Engineer: What is the target, and where is the site?

Analyst: It is a head decoration protein from Acinetobacter. The site is a helix and the loops beside it. Every structure and outcome here comes from a computed prediction, and real binding may differ.

Engineer: The target sequence is: MVKSYVKKQVTSDWLAEELDGNHRPSRENVIIAVDQSLVDGQVVSYNSNKEIQAYSGAVSEVAAGIYTGKSVTTDSSNTANGVIVARIAKVVAENLVFKDGLTAGQEAAALDDLAKINITLVRLAYLA

The starting antibody Fv, numbered sequentially along each chain, is: VH: EVQLVESGGGLVQPGGSLRLSCAASEFDISSAIMSWVRQAPGKGLEWVSVIFPYILTLYADSVKGRFTISRDSSKNTLYLQMNSLRAEDTAVYYCARTNYDFDSDYWGQGTLVTVSS VL: DIQMTQPPSPLFASVGDRVTITCRASQSITKYVAWYQQKPGKAPKLLIYKNDEPQSGVPSRFSGSGSETEFTLTISSLQPDDFATYYCQQSWDVPTTFGQGTKVEIK

Folding the sequences together gives this model.
Amino acid sequence: MVKSYVKKQVTSDWLAEELDGNHRPSRENVIIAVDQSLVDGQVVSYNSNKEIQAYSGAVSEVAAGIYTGKSVTTDSSNTANGVIVARIAKVVAENLVFKDGLTAGQEAAALDDLAKINITLVRLAYLA
Amino acid sequence: EVQLVESGGGLVQPGGSLRLSCAASEFDISSAIMSWVRQAPGKGLEWVSVIFPYILTLYADSVKGRFTISRDSSKNTLYLQMNSLRAEDTAVYYCARTNYDFDSDYWGQGTLVTVSS
Amino acid sequence: DIQMTQPPSPLFASVGDRVTITCRASQSITKYVAWYQQKPGKAPKLLIYKNDEPQSGVPSRFSGSGSETEFTLTISSLQPDDFATYYCQQSWDVPTTFGQGTKVEIK
């Protein structure tokens, strides 16, 4: 199931920790495919052209990262530049955004994919 | 064809523990989503737990904290460790291969767990 | 949790009848319903997934339809092998949940 969630578009709502300092960054510059509408925190995958698309839950589709930055929309003719968190990060799963129409099982499968590339889940700190 | 064979059921007193096994053949359990679903005698089906190919596991609220789903890839076997068993856990337990949209296309024959004092 | 409601059991029918079994969800589940057949002492068998997609090997007399909150499994011409209990399952949200079952019995 797609959970309808209205949230502020800030990366700190979902990105709890990432690699910093002089080490390789957790972030990667990417090309966003045509016909996409992505918001901060959107779970994404690569298409066959190695361009970023919203994770759609298709058979054999592997979640590759999480889009960070201002909302972006691409038309049927033009790609766009973007940034994703693609490795070695801790994220608040409840604040990630999924394409409409995904079942809870498809969302969970994406989270399992992200864990495999060391994007691990943390719970929000609950101080009562 | 795909086969799933459960074992490890039996009679146990409340508060006791059991470990269920589900041996899989004709597919690699480590690349599949696997579920446990139970059916109390004369009742309907109730989802219990699911494990994803890498690490993610999910549990029904009624068993969370008491049951642990796991697998051993070298034995191609799914497990359900059941602790702190209660009378309401009495059921036939099925293992199933589960698709990403959470329907399950292959089921084992089931193993009966009876929890009674 | 999403509740799935099936009609009272049993449903009596004769060989050759067109049988319809309904299932209602307590909230929209779009098209993510699955249907299972279960015979006494046996595990459930998946018949239909995603509302209207037949599982491999399922006879063409079984079909599914519906959307959002109301779904139907249809058996176009009941065969002797079809007397069984049928469960719907919503696969939209966690926990995935099943209807109570509808038993199809000989009239």

The first mutant has phenylalanine in place of VH Leu58, which grazes target Ala108, and lysine in place of VL Trp92, which lies against target Gly101, Leu102 and Thr103 and shares a backbone hydrogen bond with Ala104. Is it a better or a worse binder?

Analyst: Better, as predicted, and it becomes the incumbent. Phe58 packs on Ala108. Lys92 keeps the Ala104 bond and adds one to the Leu102 backbone, while VH Leu56 gains contact with target Leu111. Either fuller helix coverage or the new bond could explain it.

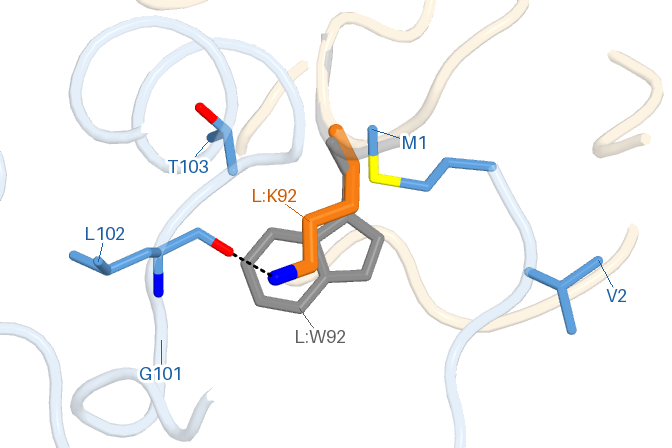
Lysine in place of VL Trp92 near target Gly101, Leu102 and Thr103, with the old side chain gray, the new one orange and target residues blue. Only one of the repeated predictions is pictured each time, with dashes for its possible hydrogen bonds; the text goes by what most predictions agree on, which may be fewer bonds.

Engineer: Take leucine in place of VH Tyr100, which rests on target Ala109, and serine in place of VH Phe102, which covers target Gly105. Is it correct that this outperforms the incumbent?

Analyst: Incorrect; it is predicted to do far worse, with no reliable placement on the target. Losing aromatic surface may be the cause, but this pair cannot show which ring matters.

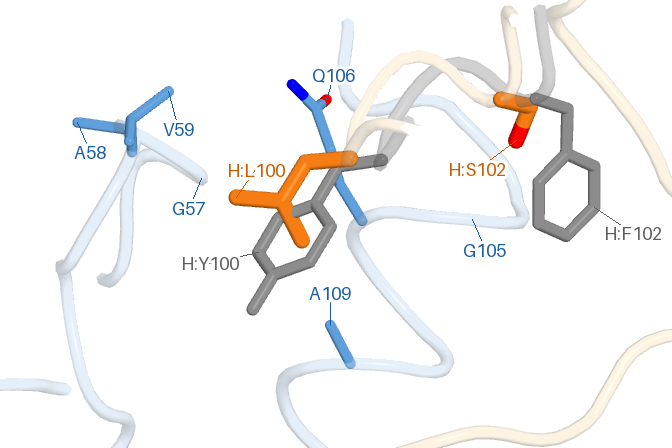
Leucine in place of VH Tyr100 and serine in place of VH Phe102, near target Gly105, Gln106 and Ala109.

Engineer: Consider histidine in place of VH Tyr54 and tyrosine in place of VH Leu56. Both old residues make backbone hydrogen bonds to target Asp112. Tyr54 also touches Ala115 and Lys116, and Leu56 touches Ala108, Leu111 and Asp112. Is binding worse?

Analyst: Yes, far worse in the prediction, and the docking is uncertain. Either mutation might disturb how CDR-H2 fits around Asp112.

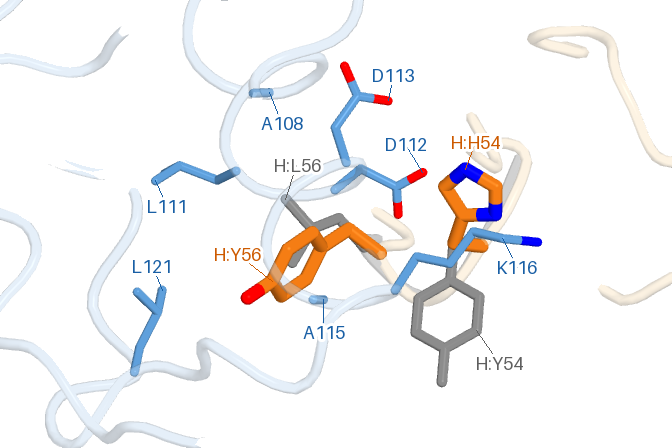
Histidine in place of VH Tyr54 and tyrosine in place of VH Leu56, near target Leu111, Asp112 and Lys116.

Engineer: Does serine alone in place of VH Phe102, the ring over target Gly105, give better affinity?

Analyst: No, far poorer predicted affinity, with no trustworthy pose. Glycine leaves a flat patch on the helix that a ring can cover and serine probably cannot. This mutation could by itself account for the earlier result with Leu100.

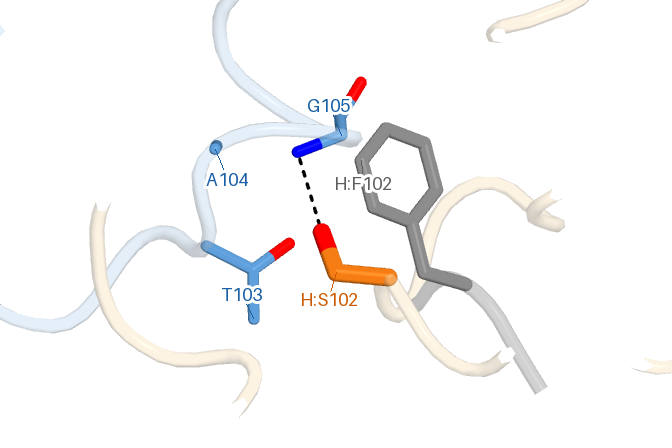
Serine in place of VH Phe102, near target Thr103, Ala104 and Gly105.

Engineer: Now isoleucine in place of VH Pro53, which brushes target Asp112, with tyrosine in place of VH Phe102, over Gly105. Is the effect positive, negative or null?

Analyst: Strongly negative, by prediction, and the complex is unresolved. Proline may hold CDR-H2 in shape, though this mutant cannot separate the two mutations.

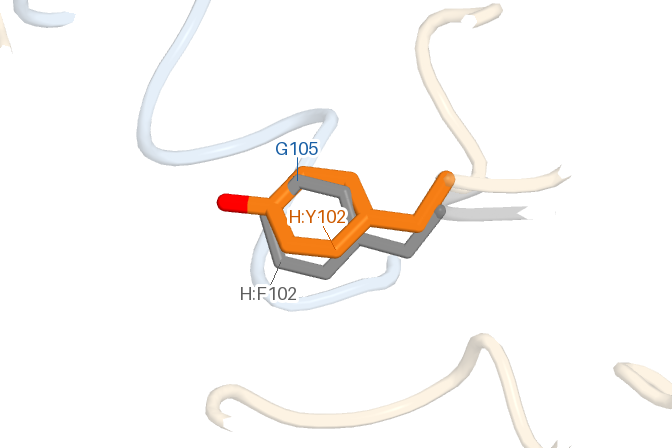
Tyrosine in place of VH Phe102, beside target Gly105.

Engineer: Take isoleucine in place of VH Phe52, which spans target Ala108, Ala109 and Asp112, with asparagine in place of its lightly contacting neighbour Pro53. What is the effect?

Analyst: Negative, and the predicted drop is large. No dependable pose emerges. Losing the ring over the alanines, the proline's rigidity, or both could be responsible.

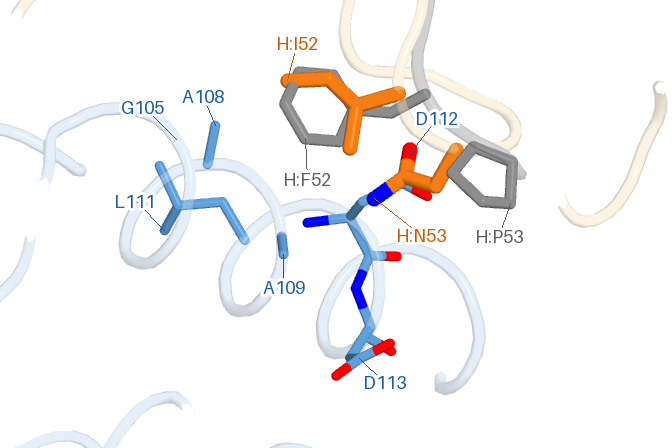
Isoleucine in place of VH Phe52 and asparagine in place of VH Pro53, overlaid on the earlier pose near target Ala108, Ala109 and Asp112.

Engineer: Does glycine in place of VL Ser91, which hardly reaches target Thr103, make a better or a worse binder?

Analyst: A better predicted binder, and the new incumbent. Gly91 is just as peripheral, but VH Tyr100 now packs on target Gln106. Its own contacts don't explain the gain; perhaps it gives neighbouring loops room to settle.

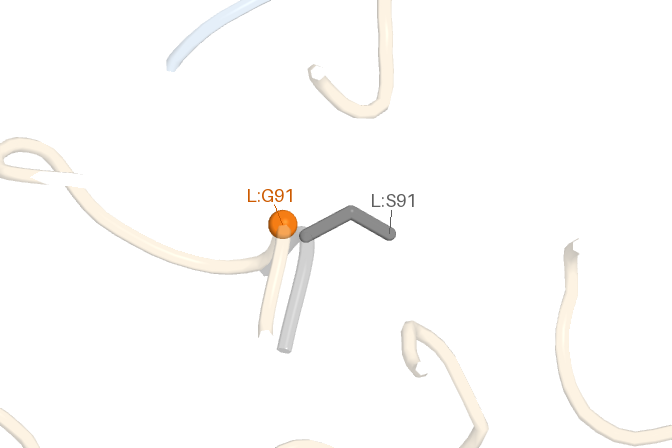
Glycine in place of VL Ser91, with no target residue close enough to show.

Engineer: VH Tyr100 now packs on target Gln106 and Ala109, with a backbone hydrogen bond to Thr103. Is it correct that lysine in place of Tyr100 outperforms the incumbent?

Analyst: Correct, by a wide predicted margin, so it takes over. Lys100 keeps the packing and hydrogen bonds to target Tyr55 and the backbones of Ala58 and Glu61. VH Asp101 gains bonds to target Thr103 and Gln106, and VL Lys92 packs on Thr103, though VH Phe52 loses a contact with Gly105. The long, amine-tipped side chain seems to reach a cluster of oxygen acceptors beside the helix.

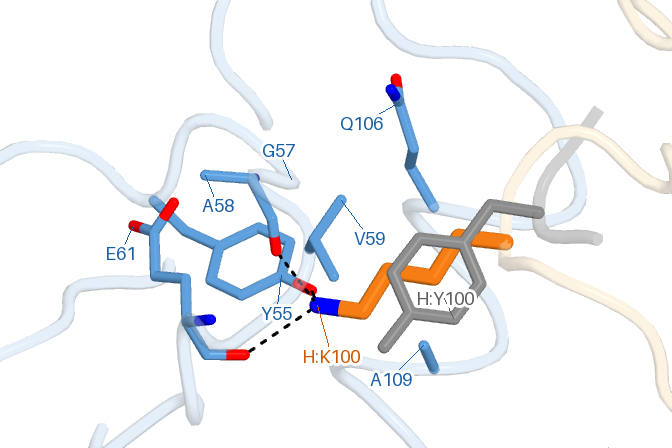
Lysine in place of VH Tyr100, among target Tyr55, Ala58, Glu61, Gln106 and Ala109.

Engineer: VL Lys92 bonds to the backbones of target Gly101, Leu102 and Ala104 and touches Thr103. Is arginine in place of Lys92 worse?

Analyst: No, predicted binding is comparable, so lysine stays. Arginine loses the Gly101 and Thr103 contacts but keeps the Leu102 and Ala104 bonds, which may be the important ones.

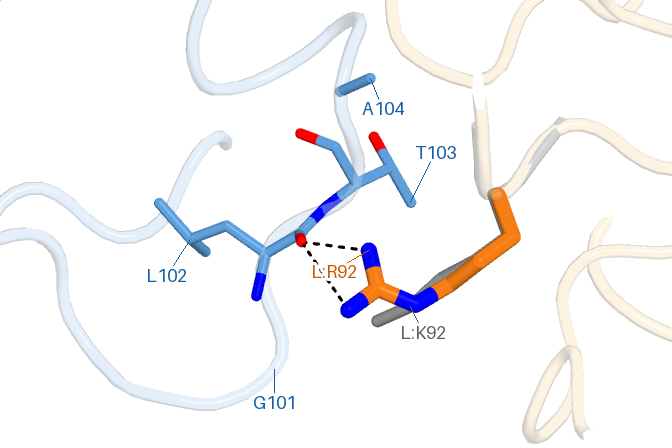
Arginine in place of VL Lys92, along target Gly101 to Ala104.

Engineer: Does tyrosine alone in place of VH Phe102, over target Gly105, give better affinity?

Analyst: No, about equal predicted affinity, and phenylalanine stays. Tyrosine covers Gly105 too, so the ring appears to be what counts. That casts suspicion on Ile53 in the earlier pair, although the background has since changed.

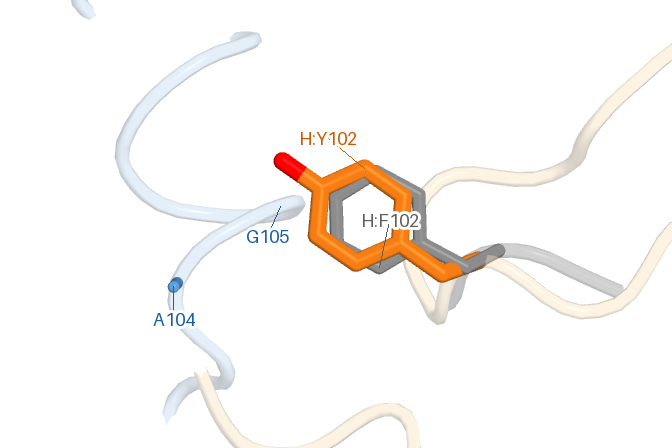
Tyrosine in place of VH Phe102, near target Ala104 and Gly105.

Engineer: Is asparagine in place of VL Asp93, which skims target Ala104, positive, negative or null?

Analyst: Null in the prediction, so aspartate remains. Asparagine is equally marginal, suggesting the charge matters little here.

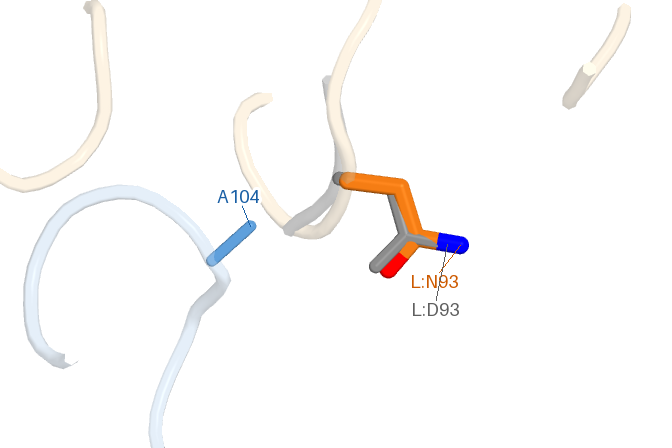
Asparagine in place of VL Asp93, beside target Ala104.

Engineer: What is the effect of tyrosine in place of VH Phe58, which sits against target Ala108?

Analyst: Neutral, as modelled, so phenylalanine is kept. The ring still meets Ala108, and the hydroxyl apparently adds nothing.

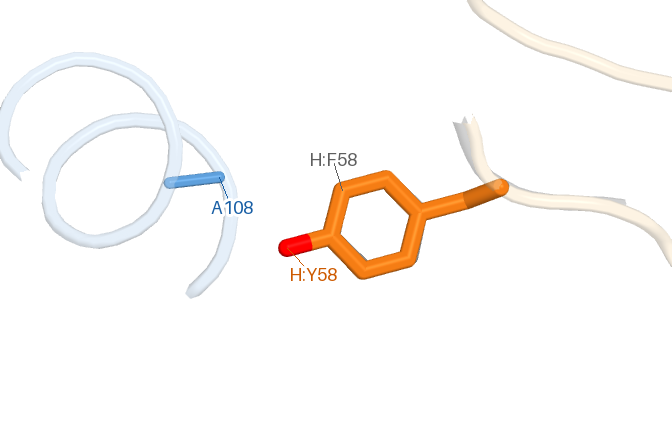
Tyrosine in place of VH Phe58, beside target Ala108.

Engineer: Does histidine in place of VL Gly91, on the fringe of target Thr103, make a better or a worse binder?

Analyst: A worse predicted binder, so glycine stays. Histidine still scarcely meets Thr103. VH Lys100 gains a backbone bond with target Gln106, but VH Asp101 loses its bond to Thr103. Bulk here may nudge CDR-H3, consistent with glycine also beating serine.

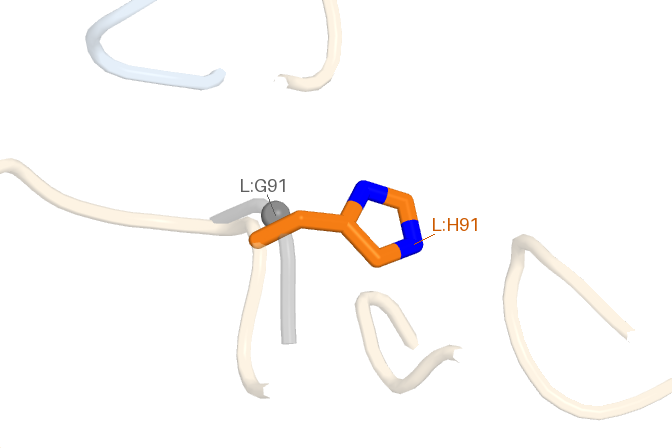
Histidine in place of VL Gly91, with no target residue near enough to draw.

Engineer: Take tryptophan in place of VH Lys100, which bonds to target Tyr55, Ala58 and Glu61, and asparagine in place of VH Asp101, which bonds to Thr103 and Gln106. Is it correct that this outperforms the incumbent?

Analyst: Incorrect; it falls far behind in the prediction, without a credible pose. Tryptophan cannot mimic lysine's amine, and asparagine removes a charged acceptor. Either could unravel the polar network.

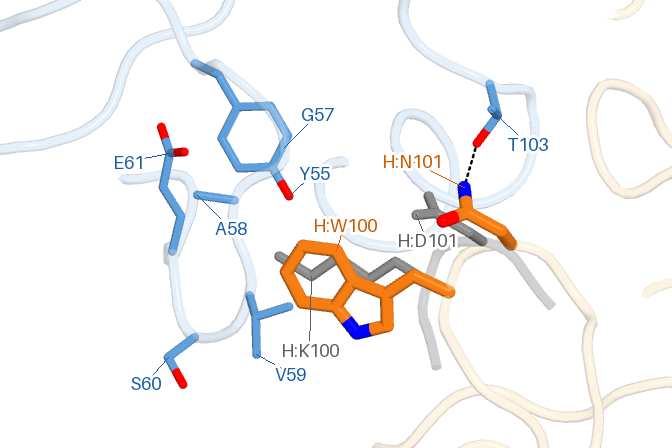
Tryptophan in place of VH Lys100 and asparagine in place of VH Asp101, near target Tyr55, Ala58, Glu61 and Thr103.

Engineer: VH Tyr54 lies on target Ala115 and Lys116, with a backbone bond to Asp112. Is aspartate in place of Tyr54 worse?

Analyst: Yes, predicted binding is worse, and tyrosine stays. Aspartate keeps the backbone bond and the Lys116 contact, but loses Ala115 and brings negative charge close to Asp112. Repulsion and reduced packing probably both contribute.

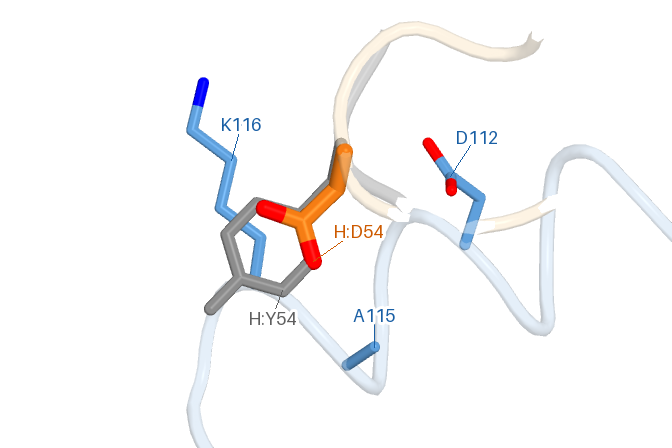
Aspartate in place of VH Tyr54, near target Asp112, Ala115 and Lys116.

Engineer: Which design is best overall?

Analyst: The one carrying VH Phe58 and Lys100 with VL Gly91 and Lys92. It has a confidently modelled interface and is predicted to bind far better than the start.

Its sequence is: VH: EVQLVESGGGLVQPGGSLRLSCAASEFDISSAIMSWVRQAPGKGLEWVSVIFPYILTFYADSVKGRFTISRDSSKNTLYLQMNSLRAEDTAVYYCARTNKDFDSDYWGQGTLVTVSS VL: DIQMTQPPSPLFASVGDRVTITCRASQSITKYVAWYQQKPGKAPKLLIYKNDEPQSGVPSRFSGSGSETEFTLTISSLQPDDFATYYCQQGKDVPTTFGQGTKVEIK

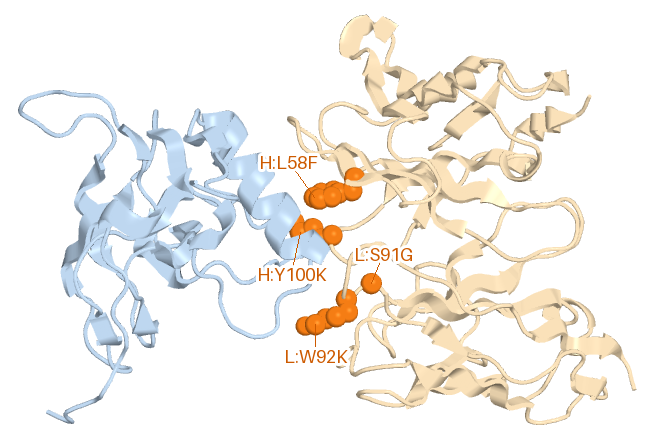
The final complex, with the target pale blue, the binder pale orange and side chains that differ from the start as orange spheres.

Engineer: What does this target want from a binder?

Analyst: The predictions favor nonpolar cover for the helix's small residues: phenylalanine or tyrosine at VH 102 over target Gly105 and at VH 58 over Ala108, alongside VH Phe52 and Leu56. Target Asp112 takes backbone hydrogen bonds from VH Tyr54, Ile55 and Leu56.

At the target's loops, they favor hydrogen bonding: VH Lys100 reaching Tyr55, Ala58 and Glu61, VH Asp101 meeting Thr103 and Gln106, and lysine or arginine at VL 92 against the Leu102 backbone. VL 91 does best small.

They disfavor serine at VH 102, bulk at VL 91 and an acidic side chain at VH 54. Replacing VH Phe52, Pro53, Leu56 or Asp101 also looks risky, though that evidence comes only from paired mutations.